# Substitutions in a minibinder against bacterial thioredoxin

Target, bacterial thioredoxin: MNATLIQCPGCGVRNRIPPDKLHLRPKCGRCGRSLAGEGTGTVMELNDQGFDRVVSESALLVLVDFYSPACGPCRMLAPVIDTIARNFSGRLLVAKLDTSRHQMAASRFQIRGVPTLLLFKNGRVVDQIVGAASQDEIEQHIRALL

Starting binder, 82 residues: DEEERKAVEFFNAYVKMVNAYRAFKREKRTGRLTKAIKRLRLRQFKRAYRNTLRVAKKNKAPKKEVKFVKKDYRERLREFYK

All structures and changes in binding described here are computed predictions, not measurements.

1. The first step makes E4→Q + E65→M in the starting binder, our initial template. The predicted result, in short, is far worse. In the template, E4 in the first helix forms a salt bridge with target R86 and a hydrogen bond to target T83, although it lies near the like-charged target D82. E65, in the third helix, pairs with target R75 and touches target M76. The variant cannot be placed reliably on the target. Giving up both salt bridges may be the cause, but the two substitutions cannot be judged separately.

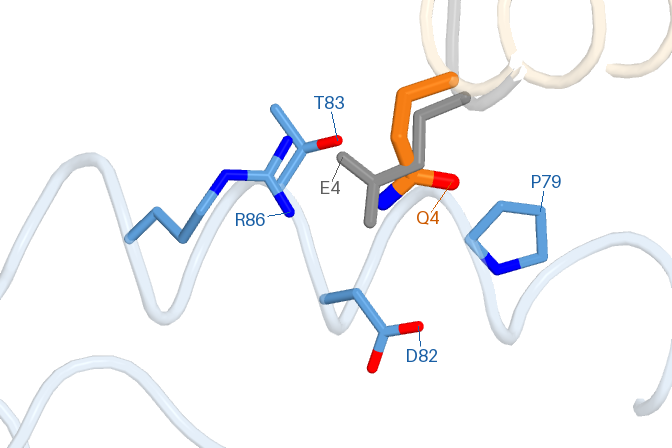
E4→Q near target D82, T83 and R86, with the old side chain in gray, the new one in orange and target residues in blue. These views use one predicted model apiece and draw its polar contacts as dashes; the text counts only contacts that most of the models share.

2. For the F68→K variant, predicted binding deteriorates sharply. The ring of F68, in the binder's third helix, lies against target G72, P73 and M76. Glycine and proline offer a shallow, largely nonpolar surface that suits a flat ring. With a flexible, charged lysine there, no dependable complex emerges, which suggests that this patch needs hydrophobic cover. The template is kept.

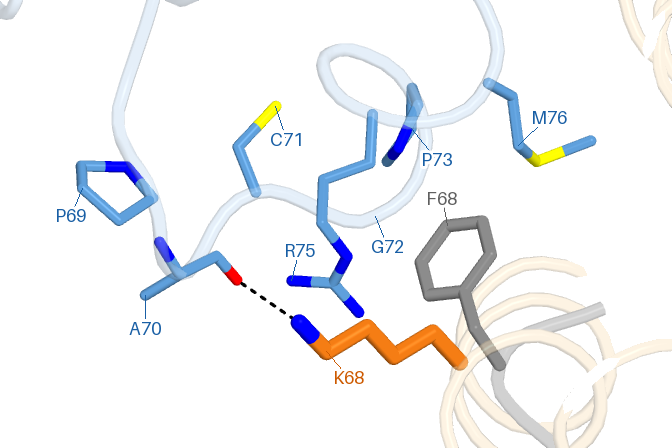
F68→K beside target G72, P73, R75 and M76.

3. Following Y14→F, the modeled complex shows impaired binding. Y14, in the binder's first helix, touches target P73 and M76, whereas phenylalanine retains only M76. The two side chains differ by a single hydroxyl group, so that group probably extends the residue's reach or helps orient its ring. Tyrosine stays.

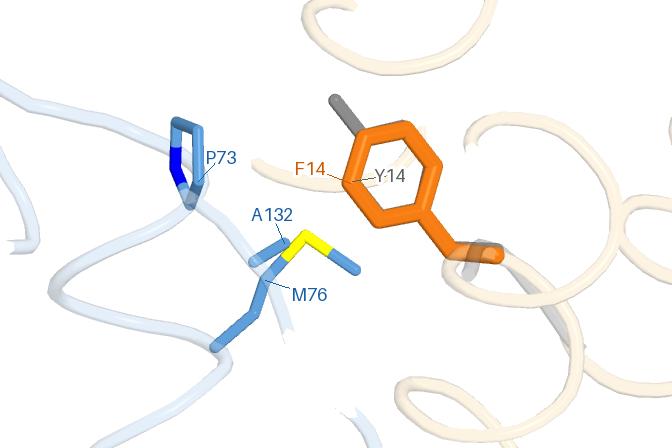
Y14→F with target P73, M76 and A132.

4. The binder bearing V8→I + F10→R is expected to engage the target less tightly than the template does. Both sites are in the first helix. Isoleucine keeps valine's contact with target V80 and adds target T83, but arginine only grazes target M76, on which F10 rested. Elsewhere, binder V15 loses target A132, and binder E65 loses its salt bridge and packing with target R75. Trading a ring for a charge beside methionine is a plausible cause, though untested alone. Neither substitution is kept.

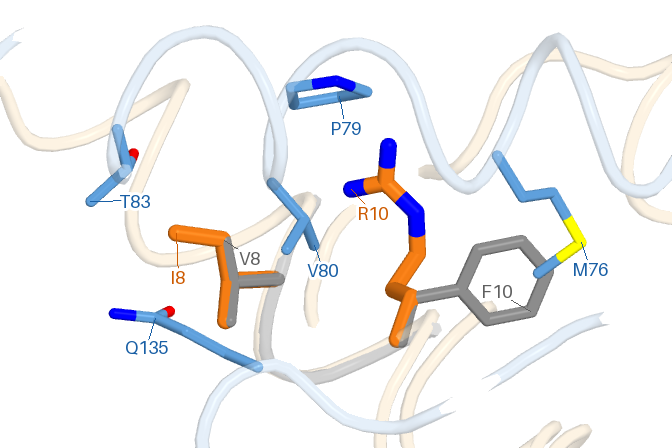
V8→I + F10→R near target M76, V80 and T83.

5. The modeled complex suggests that E4→K leaves binding about the same. Glutamate is attracted to target R86 and repelled by target D82. Lysine reverses the arrangement, forming a salt bridge with D82 while sitting near the like charge of R86, and the hydrogen bond to target T83 goes. Between oppositely charged neighbors, either charge seems to gain about as much as it pays. The template retains E4.

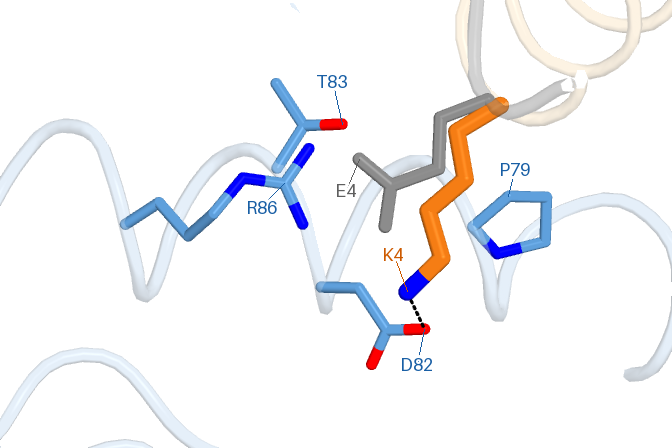
E4→K with target D82, T83 and R86.

6. When N12→H + R22→W + F68→N is set against the template, its predicted binding is far inferior. Binder N12 only brushes target S134 and Q135, but binder R22 donates a hydrogen bond to the backbone of target A132, in a loop, and F68 covers the patch around target P73. The variant has no well-defined position on the target. A polar residue at 68 recalls step 2, although the bulky tryptophan may also contribute. All three are discarded.

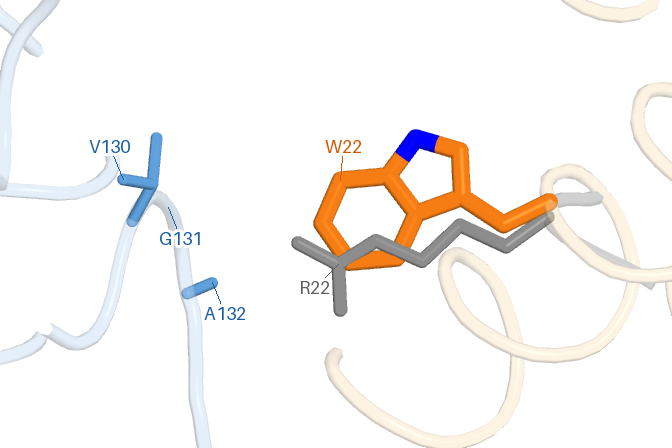
R22→W, laid onto the template's pose, near target V130, G131 and A132.

7. For V8→L + V15→F + F68→Y, the computed verdict is much worse. Each substitution enlarges a binder residue already touching the target: V8 meets target V80, V15 meets target A132 and A133, and F68 meets target G72, P73 and M76. No trustworthy arrangement is found for the variant. Crowding is a reasonable guess, since alanines let a partner approach closely and leave little room for a new ring, but no single substitution can be blamed. The template stands.

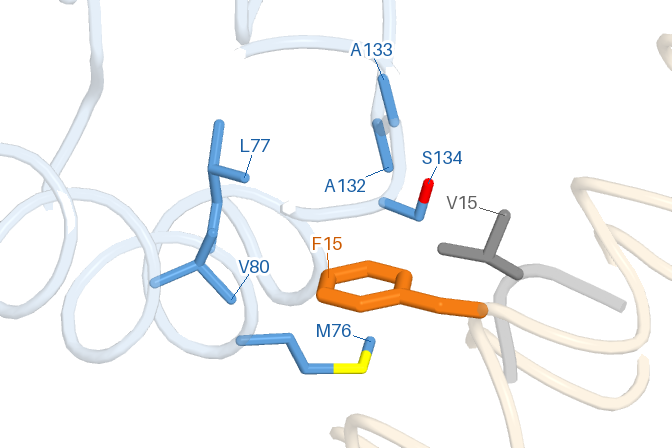
V15→F near target A132, A133 and S134.

8. For the K64→Q variant, predicted binding persists essentially unchanged. K64, in the binder's third helix, lies along target R75 despite their shared positive charge. Glutamine preserves the contact and removes the repulsion, while binder V15 slips away from target A132. The repulsion may cost little, as is common where water screens long, mobile side chains. K64 remains.

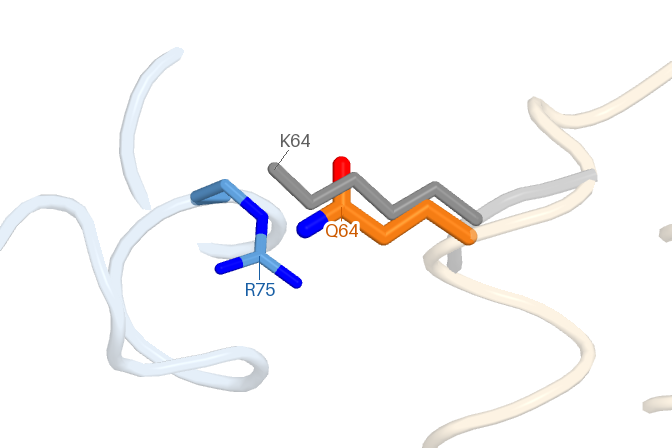
K64→Q beside target R75.

9. Following E65→N, the complex shows improved binding in the prediction. The shorter, neutral asparagine exchanges glutamate's salt bridge with target R75 for a hydrogen bond and still touches target M76. Binder F11 loses its contact with target A133. The contacts alone do not explain the gain, but an amide may be cheaper than a carboxylate to strip of water beside a methionine. This variant becomes the template.

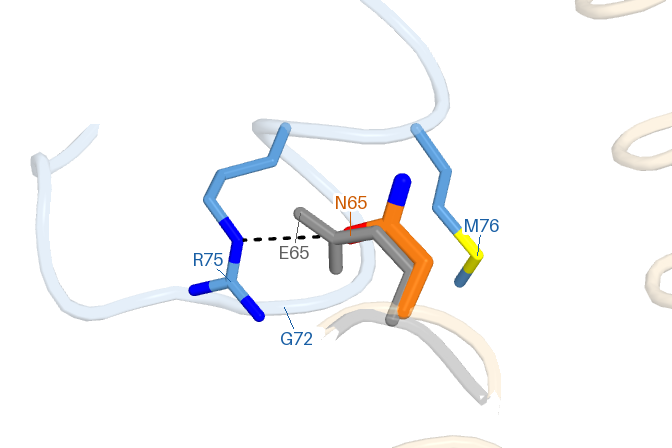
E65→N with target G72, R75 and M76.

10. The binder bearing E4→S + F11→Y is predicted to hold the target more tightly than the template does. Serine hydrogen-bonds to target R86 without bringing a negative charge near target D82. Tyrosine, in the first helix, keeps phenylalanine's contacts with target M76, L77, V80 and A132, and also reaches target A133, forming a hydrogen bond to its backbone. Both changes make chemical sense and either could account for the gain. Both enter the template.

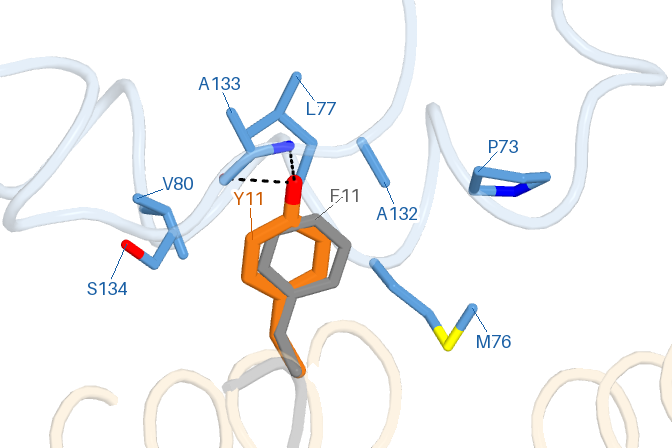
F11→Y among target M76, L77, V80, A132 and A133.

11. The model suggests that A7→E + K64→M loosens binding. Binder residue 7, in the first helix, still touches target P79, and residue 64 still touches target R75, now without charge repulsion, so the contacts give no clear reason. Because removing the charge at 64 made little difference in step 8, suspicion falls on the glutamate, whose charge finds no partner in a proline ring. The template is unchanged.

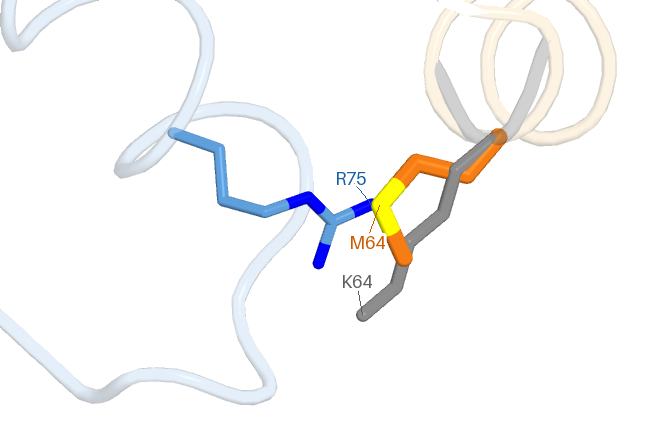
K64→M beside target R75.

12. Set against the template, A7→N + F10→R + V15→I is computed to bind far more weakly. Asparagine maintains the contact with target P79, but arginine again scarcely reaches target M76. Where V15 touched target A132, A133 and S134, isoleucine touches only A132. The losses spread: binder V8 leaves target V80, binder Y11 leaves target A132, and binder N65 no longer hydrogen-bonds to target R75. A larger side chain can thus make fewer contacts, perhaps because the whole helix shifts. None is retained.

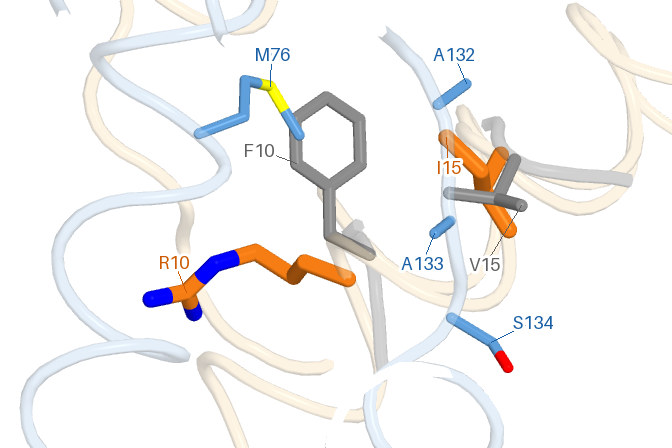
V15→I + F10→R with target M76, A132, A133 and S134.

13. The prediction for F10→M + Y11→R + V15→I comes down to two words: far worse. In the template, binder F10 and Y11 both contact target M76, and Y11 and V15 both meet the target loop at A132 and A133. The variant yields no credible binding mode. It removes two rings and puts a charge where tyrosine met target L77 and V80, which probably suits this nonpolar surface poorly. The template is retained.

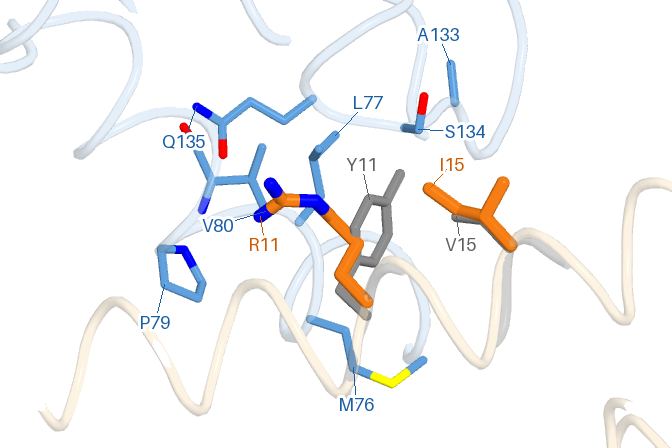
Y11→R + V15→I, laid onto the template's pose, near target M76, L77, V80 and A133.

14. For the V8→I + Y11→W + Y14→E variant, binding probably deteriorates severely. The calculation does not settle on a complex, so only the old contacts can guide us. Binder V8 touches target V80. Tryptophan may be too broad for the space Y11 fills between the target's helix and loop, and it lacks the hydroxyl available to bond with target A133. Glutamate replaces a ring with a charge beside target P73 and M76. The variant is dropped.

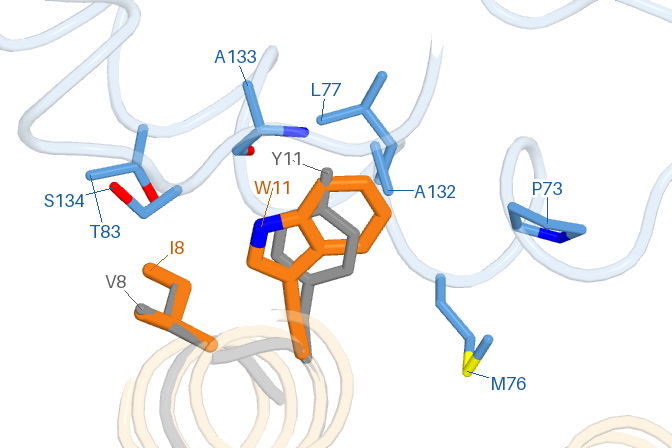
Y11→W + V8→I, laid onto the template's pose, near target M76, L77, T83 and A133.

15. Following R22→Q + K64→E + F68→P, the modeled binding is greatly impaired. Glutamate at 64 could in principle pair with target R75, but the variant's placement is too uncertain to show it. Glutamine may fall short of the backbone of target A132, which R22 reaches. Proline takes the ring away from target G72, P73 and M76 and, lacking a backbone NH, may also distort the binder's third helix. Nothing is carried forward.

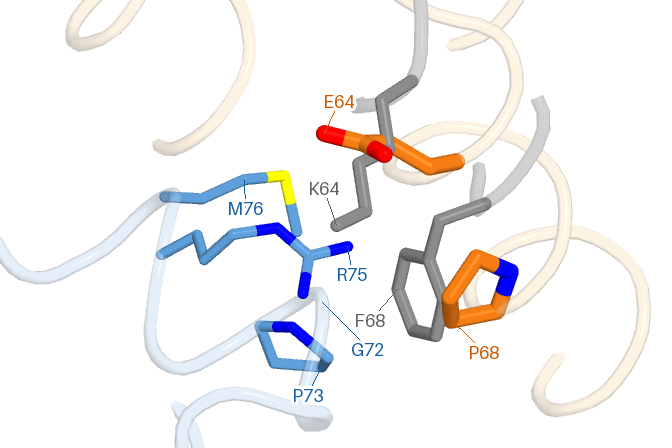
F68→P + K64→E with target G72, P73, R75 and M76.

16. The binder bearing R22→L + K64→A + N65→F is expected to bind far less tightly than the template. Leucine makes no lasting target contact, and alanine hardly reaches target R75. Phenylalanine lies against target R75 and M76 but cannot supply asparagine's hydrogen bond. Binder V8 and V18 pick up target Q135 and A132, respectively, while binder Y11 loses its packing with target A132 and A133. The new contacts apparently do not repay these losses and the two missing hydrogen bonds, at 22 and 65. The template stays.

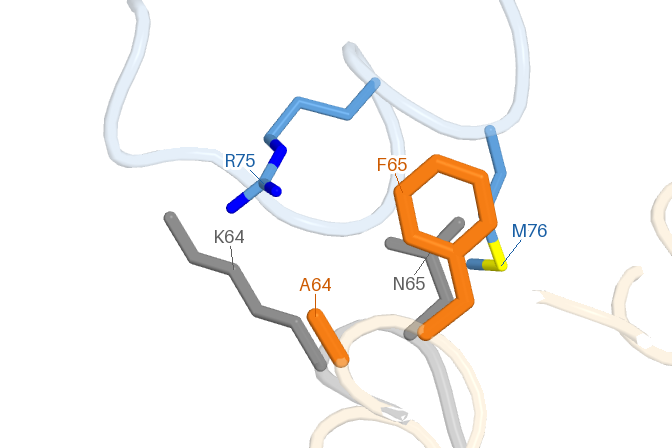
N65→F + K64→A beside target R75 and M76.

17. The modeled complex suggests that R5→E + V8→I + Y11→Q tightens binding. Binder residue 5 has no persistent target contact before or after. Isoleucine at 8 meets target T83 and Q135 in place of V80. Glutamine at 11 gives up much of tyrosine's packing, yet keeps target V80 and the hydrogen bond to the backbone of target A133. Binder Y14 and V18 now both touch target A132. A slimmer residue at 11 may let the helix settle nearer the loop, although the credit cannot be apportioned. All three join the template.

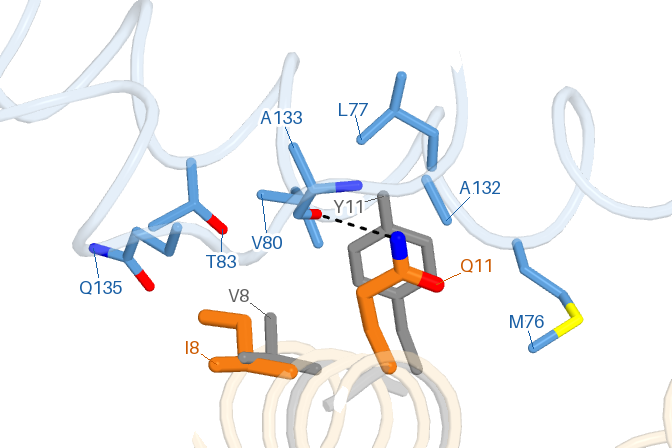
Y11→Q + V8→I with target V80, T83, A133 and Q135.

18. When Q11→W + R22→N is compared with the template, its predicted binding proves far inferior. Both original residues hydrogen-bond to the backbone of the target loop, Q11 at A133 and R22 at A132. The variant adopts no reliable orientation. Asparagine is probably too short to stand in for arginine, and tryptophan may crowd position 11, as suspected in step 14. Both substitutions are set aside.

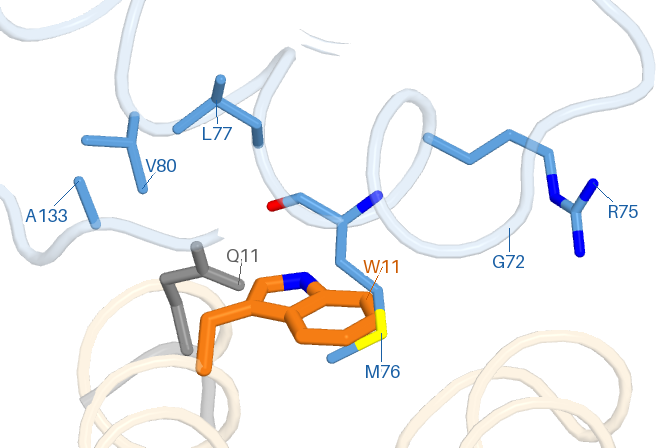
Q11→W, laid onto the template's pose, near target M76, L77, V80 and A133.

19. Summed up briefly, Y14→W + V15→F is predicted to be much worse. In this template, binder Y14 touches target M76 and A132, and binder V15 touches target A132 and A133. With both neighbors enlarged, no convincing complex is obtained. The added bulk plausibly holds the first helix away from the target loop, and the template is kept.

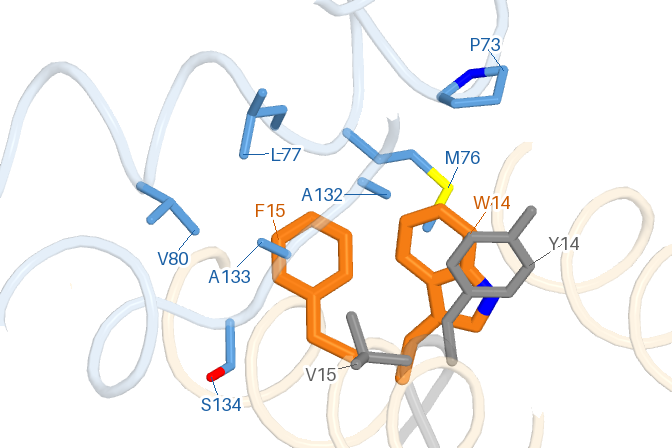
V15→F + Y14→W near target P73, M76, A132 and A133.

The best design is the template from step 17, which is predicted to bind far better than the starting binder and has a confidently modeled interface. It carries E4→S + R5→E + V8→I + F11→Q + E65→N.

Final binder: DEESEKAIEFQNAYVKMVNAYRAFKREKRTGRLTKAIKRLRLRQFKRAYRNTLRVAKKNKAPKKNVKFVKKDYRERLREFYK

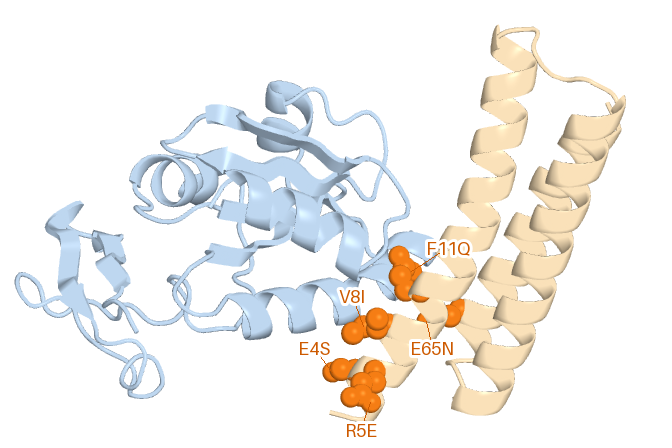
The final complex, with the target in pale blue, the binder in pale orange and the side chains that differ from the start as orange spheres.

The predictions favor a binder that surrounds target M76 with nonpolar side chains. Binder F10, Y14, F68 and V69 do this, and F68 also covers target G72 and P73. Single substitutions support phenylalanine over lysine at 68 and tyrosine over phenylalanine at 14. Farther along the same target helix, binder A7 meets P79 and binder I8 meets T83.

At the target's A132–A133 loop, the predictions favor compact side chains and hydrogen bonds to the backbone. Valines at binder positions 15 and 18 supply the packing, while arginine at 22 and glutamine at 11 supply the bonds. Tyrosine also bonds from position 11, but a ring is not required there.

Near the target's charged residues, neutral polar groups fare well: asparagine at binder position 65, beside target R75 and M76, and serine at 4, beside target R86. Neither needs a salt bridge, and the hydrogen bond first made by N65 is absent from the final model. Position 64 accepts lysine or glutamine.

The predictions disfavor charges at binder positions 7, 10, 11, 14 and 68, tryptophan at 11, anything tried that is larger than valine at 15, and replacement of R22. Most of these warnings come from combined substitutions, so they are less certain than the lessons drawn from single ones.